Designing a minibinder against 6,7-dimethyl-8-ribityllumazine synthase

The target, 6,7-dimethyl-8-ribityllumazine synthase: MIKRKVLLVVANYYNDIADDLVSGALKYINSNETIDDTFKIEHSIQKVPGAFEIPFIISSKRNLYDGFIALGCIIKGETYHFEVISNEVTRKLMDLSIDINKPIGFGLLTCHNKKQAKERSDPDKGNKGAEAAIGCFSGLFPKYING

The starting binder: MSDRRITVEVKRKGDNFWFLAQFKDRNGLLSPALVRVRRRRGESDAATVRRGRRQAIALARANAA

A model of the two together, with the target as the first chain:
């Protein structure tokens, strides 16, 4: 089988939210360990202090992985420069994905409060970690995953 | 018919289309979303853009909800 390597880059400033996002993403990845008996999926996880560090890590490791999953949470009033960080990181992730020509699954939550963040990250509710993993996989396997 | 609280920026390279949607909710929170779609076999550029915009807007609303 042909190996495809995915890096989860996790901003874990809010540890419980980050853990839920990772859990949802890993449930999806582990349910899709092989694609069409052709590809075998391997993953690694790297934690960073905040969302601002995610683009740098992806850029630094662009040649080591076939795809990336960006996971994190930014909460209004708890994160300094909340809206600036959210917009700038998201734009950088778009531009980086284009520049490196590799998919970056988007799982950076922007929330009003922690209750909202928990609801969106919970694998049994919003499950936004899984949505990010699906986004990455649709870029890696466009023939087999709709997107 | 577009929702004026949503802006979508589109960038294209080859068969790939990236959509950066930004949604400002009623409380002023700006929630970005990033979606990439690939042109499907037989799909026009216009159809691909419509599909990707729809996905990005839905994701931006979900992130803001």
């Amino acid at each position: 089988m042909i190996k495809r390597k995915v890096l989860l880059v996790v901003a874990n400033y809010y540890n419980d939210i980050a853990d839920d996002l990772v859990s949802g993403a890993l449930k999806y990845i582990n349910s899709n360990e092989t694609i069409d008996d052709t590809f075998k999926i391997e993953h690694s996880i790297q934690k960073v202090p905040g969302a601002f560090e995610i683009p740098f890590i992806i850029s630094s490791k662009r040649n080591l992985y076939d795809g990336f999953i960006a996971l994190g949470c930014i909460i209004k009033g708890e994160t300094y420069h909340f809206e600036v960080i959210s917009n700038e990181v998201t734009r950088k992730l778009m531009d980086l994905s284009i520049d490196i020509n590799k998919p970056i699954g988007f799982g950076l939550l922007t929330c009003h409060n922690k209750k909202q963040a928990k609801e969106r990250s919970d694998p049994d509710k919003g499950n936004k970690g899984a949505e990010a993993a699906i986004g990455c996989f649709s870029g890696l396997f466009p023939k087999y995953i709709n997107g | 018919m577009s929702d004026r609280r949503i802006t979508v920026e589109v960038k294209r390279k080859g068969d790939n289309f990236w959509f950066l949607a930004q949604f400002k909710d009623r409380n002023g929170l700006l929630s970005p979303a990033l979606v990439r779609v690939r042109r499907r076999r037989g799909e026009s550029d216009a159809a691909t853009v419509r599909r990707g915009r729809r996905q990005a807007i839905a994701l931006a609303r979900a992130n803001a909800a």

Every structure and binding effect described here is predicted by computation, and none has been measured in a laboratory.

What happens if the binder takes R36->M/A62->R? R36, on its third strand, hydrogen-bonds to target S138, while A62, on its helix, only grazes target R120 and K128. Predicted affinity rises sharply, and this mutant becomes the working design. M36 rests against target P103 and holds S138 through its backbone, and R62 forms a salt bridge with target E131. Elsewhere, binder N16 gains a hydrogen bond to target N101, and binder K11 loses its salt bridge to target D95. Either new side chain could be responsible, since they arrive together.

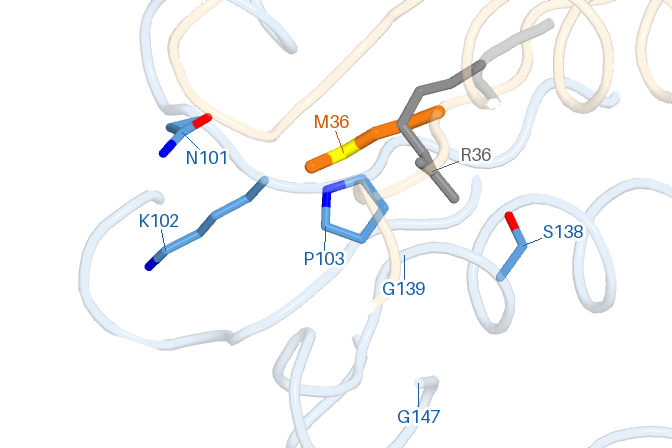
R36->M near target P103, S138 and G139, with the old side chain in gray, the new one in orange and target residues in blue. These views use one predicted model apiece and draw its polar contacts as dashes; the text follows the consensus of the predictions, so the two can differ.

How does W18->F fare on the second strand, where the tryptophan hydrogen-bonds to target S97 and lies against S97, I98 and N101? The mutant is a better predicted binder and is carried forward. F18 gives up the hydrogen bond but keeps those neighbors and adds target M94, while binder M36 gains contact with target K102 and G139. The smaller ring probably fits this partly hydrophobic surface more comfortably.

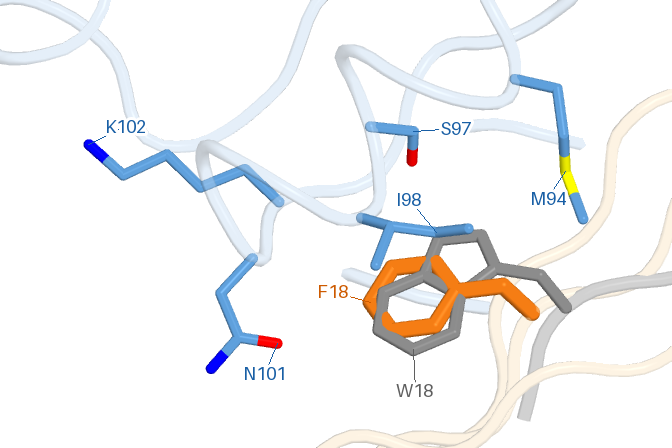
W18->F beside target M94, S97, I98 and N101.

Binder K13, on the first strand, touches target I98 and N101 and hydrogen-bonds to the backbone of I98 and D99. What does K13->M do? Predicted affinity falls, so lysine stays. M13 retains only the contact with I98. Methionine has a similar reach but cannot donate hydrogen bonds to backbone carbonyls, which likely explains the loss.

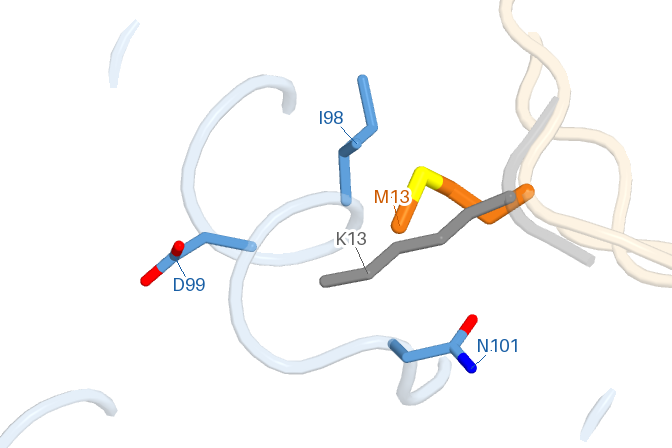
K13->M beside target I98, D99 and N101.

What about E9->Y on the same strand, where the glutamate forms a salt bridge with target R91 and leans on M94? This mutant scores below the working design. Y9 makes no salt bridge and only brushes M94, so the ring seems to offer little in return for the lost charge pair.

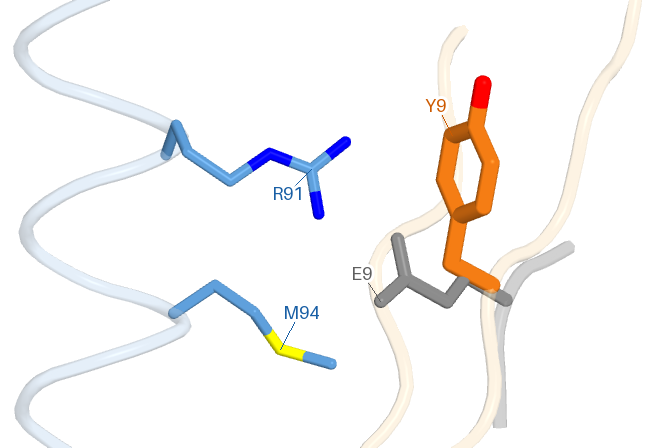
E9->Y beside target R91 and M94.

Does a negative charge matter in the binder loop where N27 lies against target H112? With N27->D, predicted affinity is essentially unchanged, and the working design keeps asparagine. D27 still lies against H112, suggesting that this contact accepts either of these similarly shaped side chains.

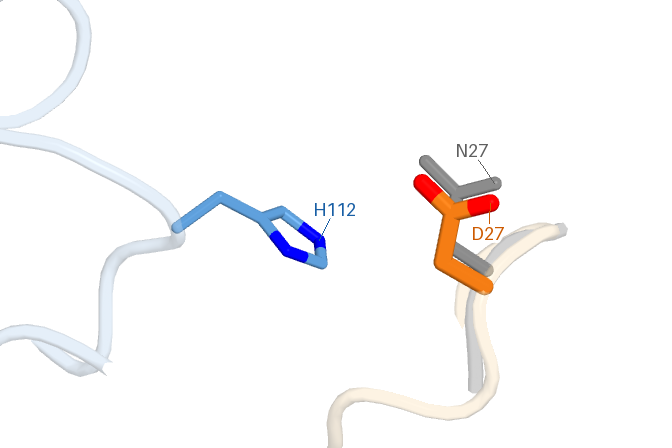
N27->D beside target H112.

What comes of K13->R/N16->S, given that binder K13 hydrogen-bonds to the backbone of target I98 and D99, and binder N16 to target N101? The mutant scores about level with the working design and is not adopted. R13 reaches the same backbone groups, and S16 still bonds to N101. Set beside the methionine result, this suggests that position 13 needs a long, positively charged hydrogen-bond donor.

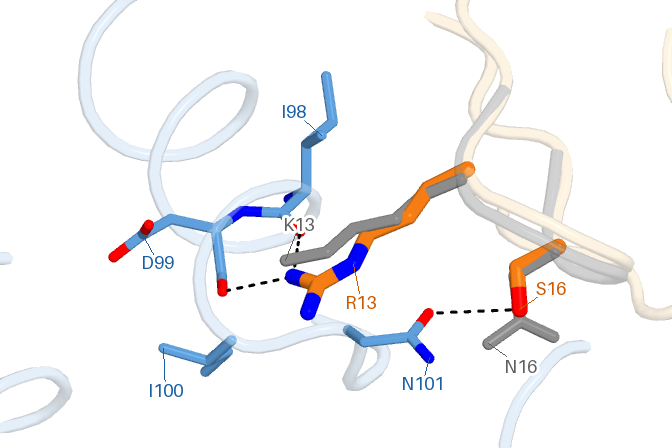
K13->R/N16->S beside target I98, D99 and N101.

Binder R62 makes a salt bridge with target E131 and a backbone hydrogen bond to target K128. What if R62->A restores the starting residue? The calculation has no real preference, and R62 stays. Alanine keeps the backbone bond and loses the salt bridge, while binder Q55 picks up a hydrogen bond to target S138. The bridge appears dispensable, which points to M36 as the main source of the first mutant's gain.

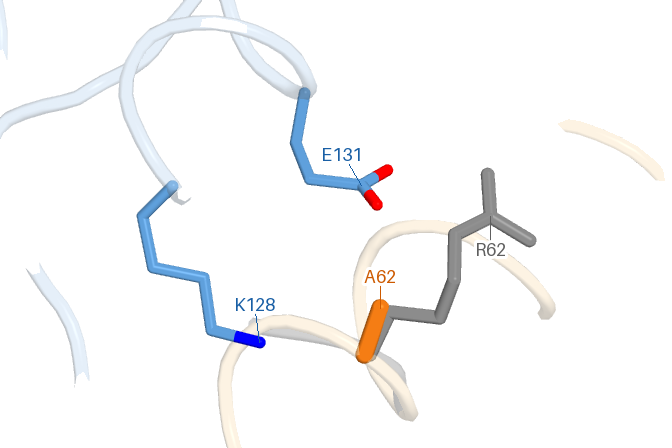
R62->A beside target K128 and E131.

How does the calculation treat N27->L/M36->K? Binder N27 touches target H112, and binder M36 nestles among target K102, P103 and G139, with a backbone hydrogen bond to S138. The pair is strongly disfavored. L27 still touches H112, while K36 lies against target N101, K102 and P103 and lacks the bond to S138. A positive charge beside K102 is the likelier culprit, although the leucine cannot be cleared.

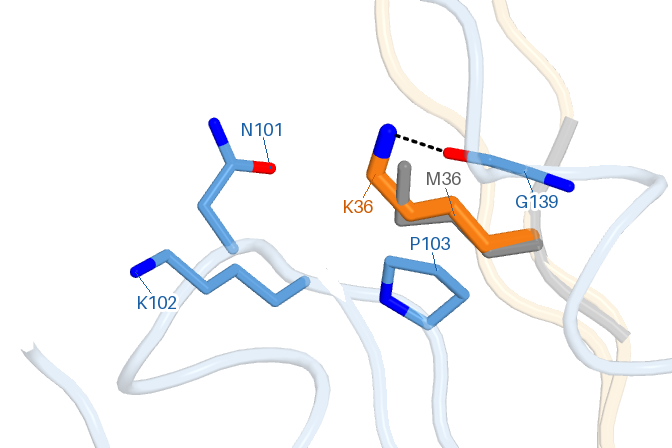
M36->K among target N101, K102, P103 and G139.

Binder L20, on the second strand, sits against target T90 and M94. What follows from enlarging it with L20->F? Predicted affinity falls steeply. F20 keeps both neighbors and adds target R91, but binder E9 loses touch with target M94, binder F18 with target N101, and binder L30 loses a backbone hydrogen bond to target T110. The ring may be too bulky, shifting the binder's sheet on the target helix.

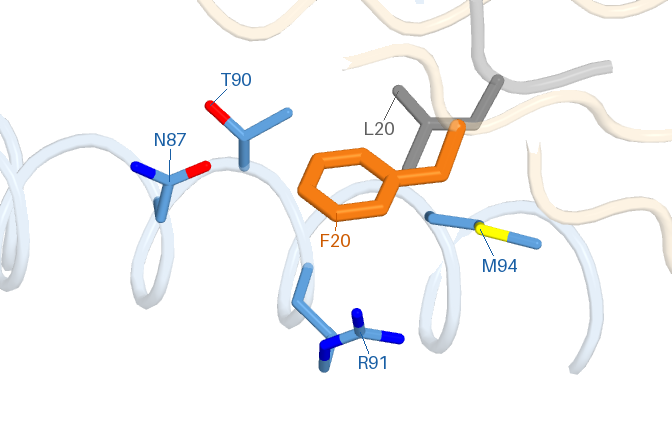
L20->F beside target N87, T90, R91 and M94.

What does S31->Q do on the third strand, where the serine hardly reaches target T110 and R120? The mutant scores above the working design and replaces it. Q31 hydrogen-bonds to both the backbone and the side chain of T110. Nearby, binder D25 trades a hydrogen bond with target H112 for a salt bridge with R120, and binder N27 bonds to target Q116. The longer polar side chain plausibly spans a gap that serine leaves open.

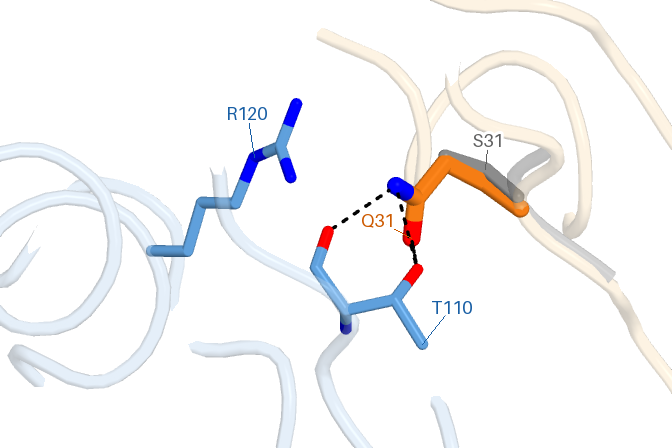
S31->Q beside target T110 and R120.

Next door, binder L30 hydrogen-bonds to target T110 through its backbone. Does L30->K make a difference? Predicted affinity holds about steady, and leucine is retained. K30 makes the same bond, as one would expect if this position contributes mainly through its main chain.

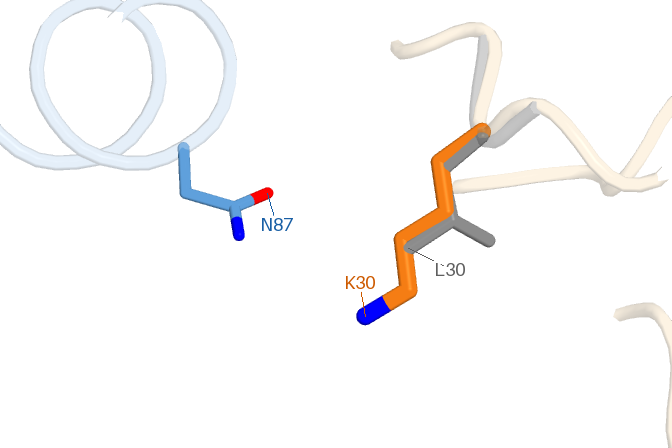
L30->K near target N87.

And what of Q31->H, which replaces the glutamine bonded to target T110? The mutant is about as good a predicted binder as the working design, which keeps Q31. H31 only skims target T110 and R120, and the links from binder D25 to R120 and from binder N27 to target Q116 disappear. The contacts do not explain the tie, and they caution against crediting glutamine's gain to its hydrogen bonds alone.

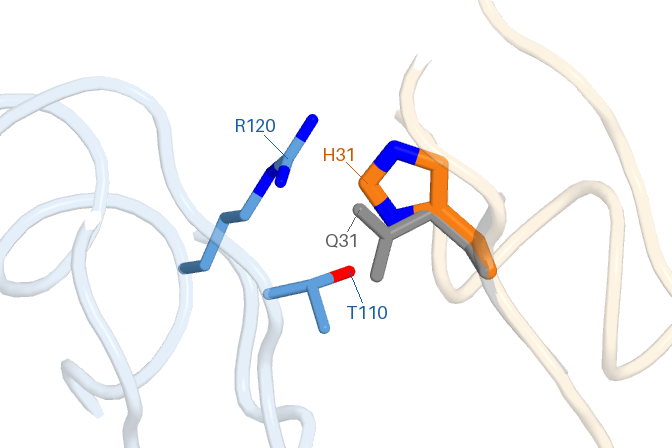
Q31->H beside target T110 and R120.

Where does M36->E/R39->L lead? Binder M36 lies against target K102, P103 and G139, while binder R39, in a loop, has no lasting contact with the target. The mutant is a far poorer predicted binder. Its complex cannot be modelled with confidence, so there are no new contacts to read. Putting a charge in place of methionine's nonpolar packing is a plausible cause, in line with the lysine and arginine designs, but the mutation at 39 may contribute.

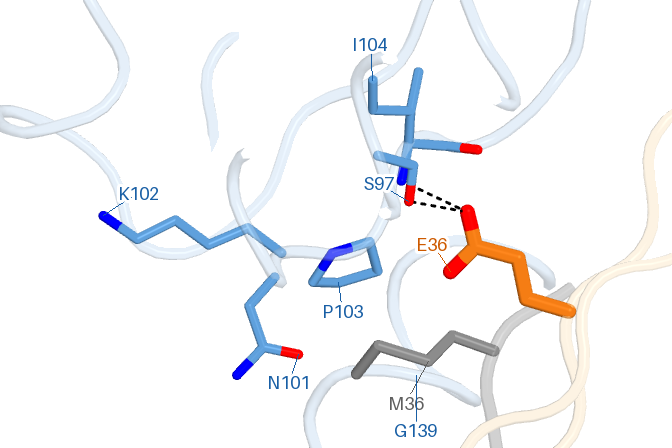
M36->E near target K102, P103 and G139.

Binder R41 rests on target I145 from a loop. How does R41->L compare? It scores about the same and is set aside. L41 makes no stable contact with the target, so the touch on I145 probably adds little.

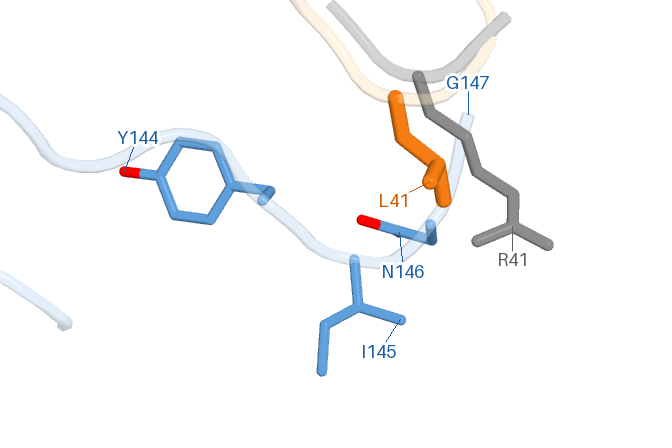
R41->L near target Y144, I145 and N146.

What is the effect of N27->D/P32->A, when binder N27 touches target H112 and bonds to Q116, and binder P32 sits on target T90 and F106? Predicted affinity hardly moves, and the working design stands. D27 keeps the asparagine's contacts and adds a backbone bond to H112 and a salt bridge with target R120. A32 keeps F106, loses T90 and makes a backbone bond to target K128, while binder R62 lets go of K128 and E131. Gains and losses may simply cancel.

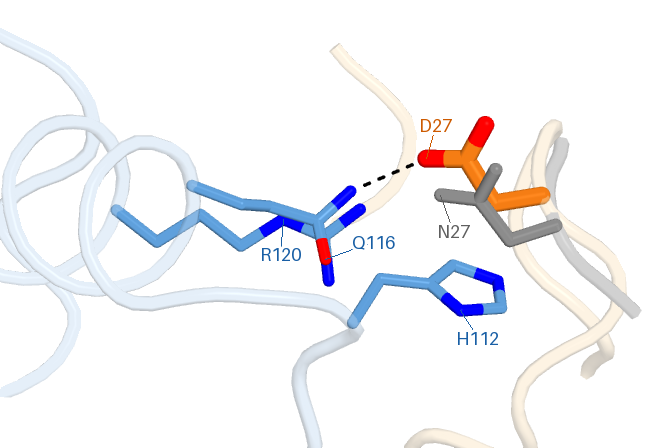
N27->D beside target H112, Q116 and R120.

How does a large indole ring do in E9->W, replacing the glutamate that pairs with target R91 and touches M94? It is disfavored by the calculation. W9 does lie against M94, but the salt bridge is gone. With tyrosine and tryptophan both scoring below glutamate, the negative charge looks like the valuable feature here.

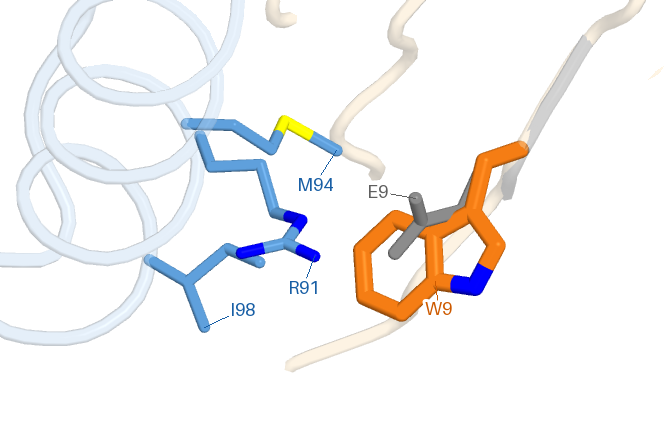
E9->W beside target R91, M94 and I98.

Binder L34, on the third strand, occupies a hydrophobic patch made of target L93, M94, I104 and F106. What changes with L34->M? The two designs score alike, and leucine remains. M34 meets the same residues, suggesting that the patch accepts either nonpolar side chain of about this size.

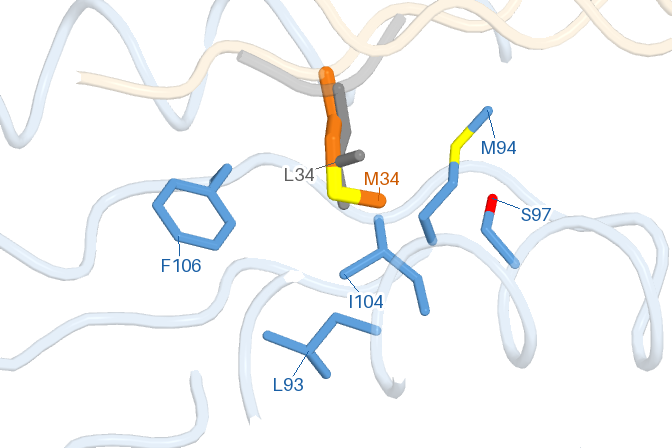
L34->M among target L93, M94, I104 and F106.

What happens when Q31->L puts a hydrocarbon in place of the amide bonded to target T110? The mutant scores far below the working design. L31 scarcely meets target T110 and R120. Binder D25 and N27 lose their links to target R120 and Q116, and binder M36 loses its backbone bond with target G139. Histidine gives up most of the same contacts without penalty, so the trouble may be a nonpolar, branched side chain in polar surroundings.

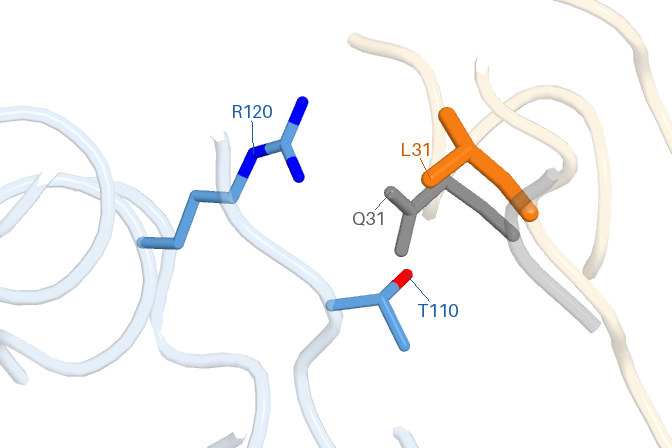
Q31->L beside target T110 and R120.

Does G42->Q matter, at a binder loop glycine with no persistent target contact? The calculation is about indifferent, and glycine is kept. Q42 finds no steady partner either, presumably because it lies too far from the target.

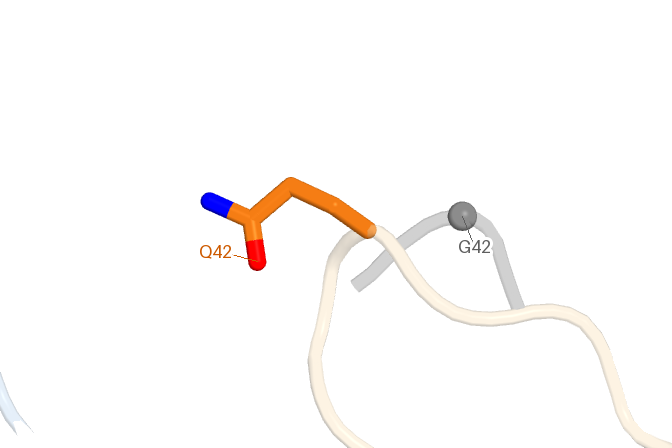
G42->Q, with no target residue close enough to be drawn.

The best design overall is the working design carrying W18->F/S31->Q/R36->M/A62->R. It is a far better predicted binder than the start, and its interface is modelled with confidence.

Its sequence: MSDRRITVEVKRKGDNFFFLAQFKDRNGLLQPALVMVRRRRGESDAATVRRGRRQAIALARRNAA

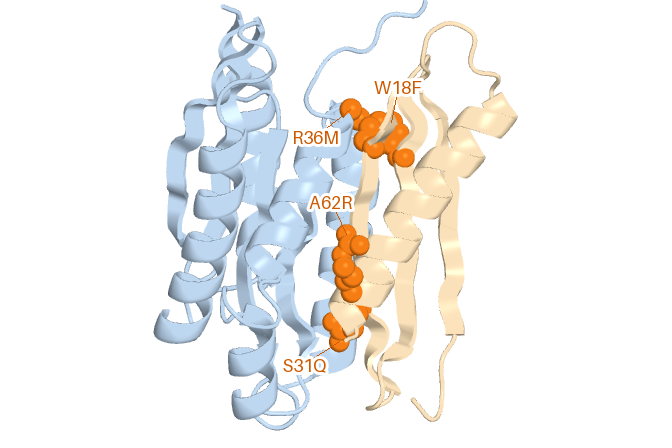
The final complex, with the target in pale blue, the binder in pale orange and the side chains that differ from the start as orange spheres.

So what does this target want from a binder? The predictions favor a sheet that lays well-sized nonpolar side chains across target T90, L93, M94, I98, P103 and F106. On the binder, that means phenylalanine over tryptophan at 18, leucine over phenylalanine at 20, leucine or methionine at 34, and methionine at 36, the likely source of the largest gain.

Around that core, they favor glutamate at binder position 9 facing target R91, lysine or arginine at 13 reaching the backbone of target I98 and D99, and a polar residue larger than serine, glutamine or histidine, at 31 near target T110. Binder positions 30, 41, 42 and 62 tolerate the substitutions tried. The calculations argue against aromatic rings at 9 and 20, methionine at 13, leucine at 31 and, on the evidence of paired mutations, a charge of either sign at 36.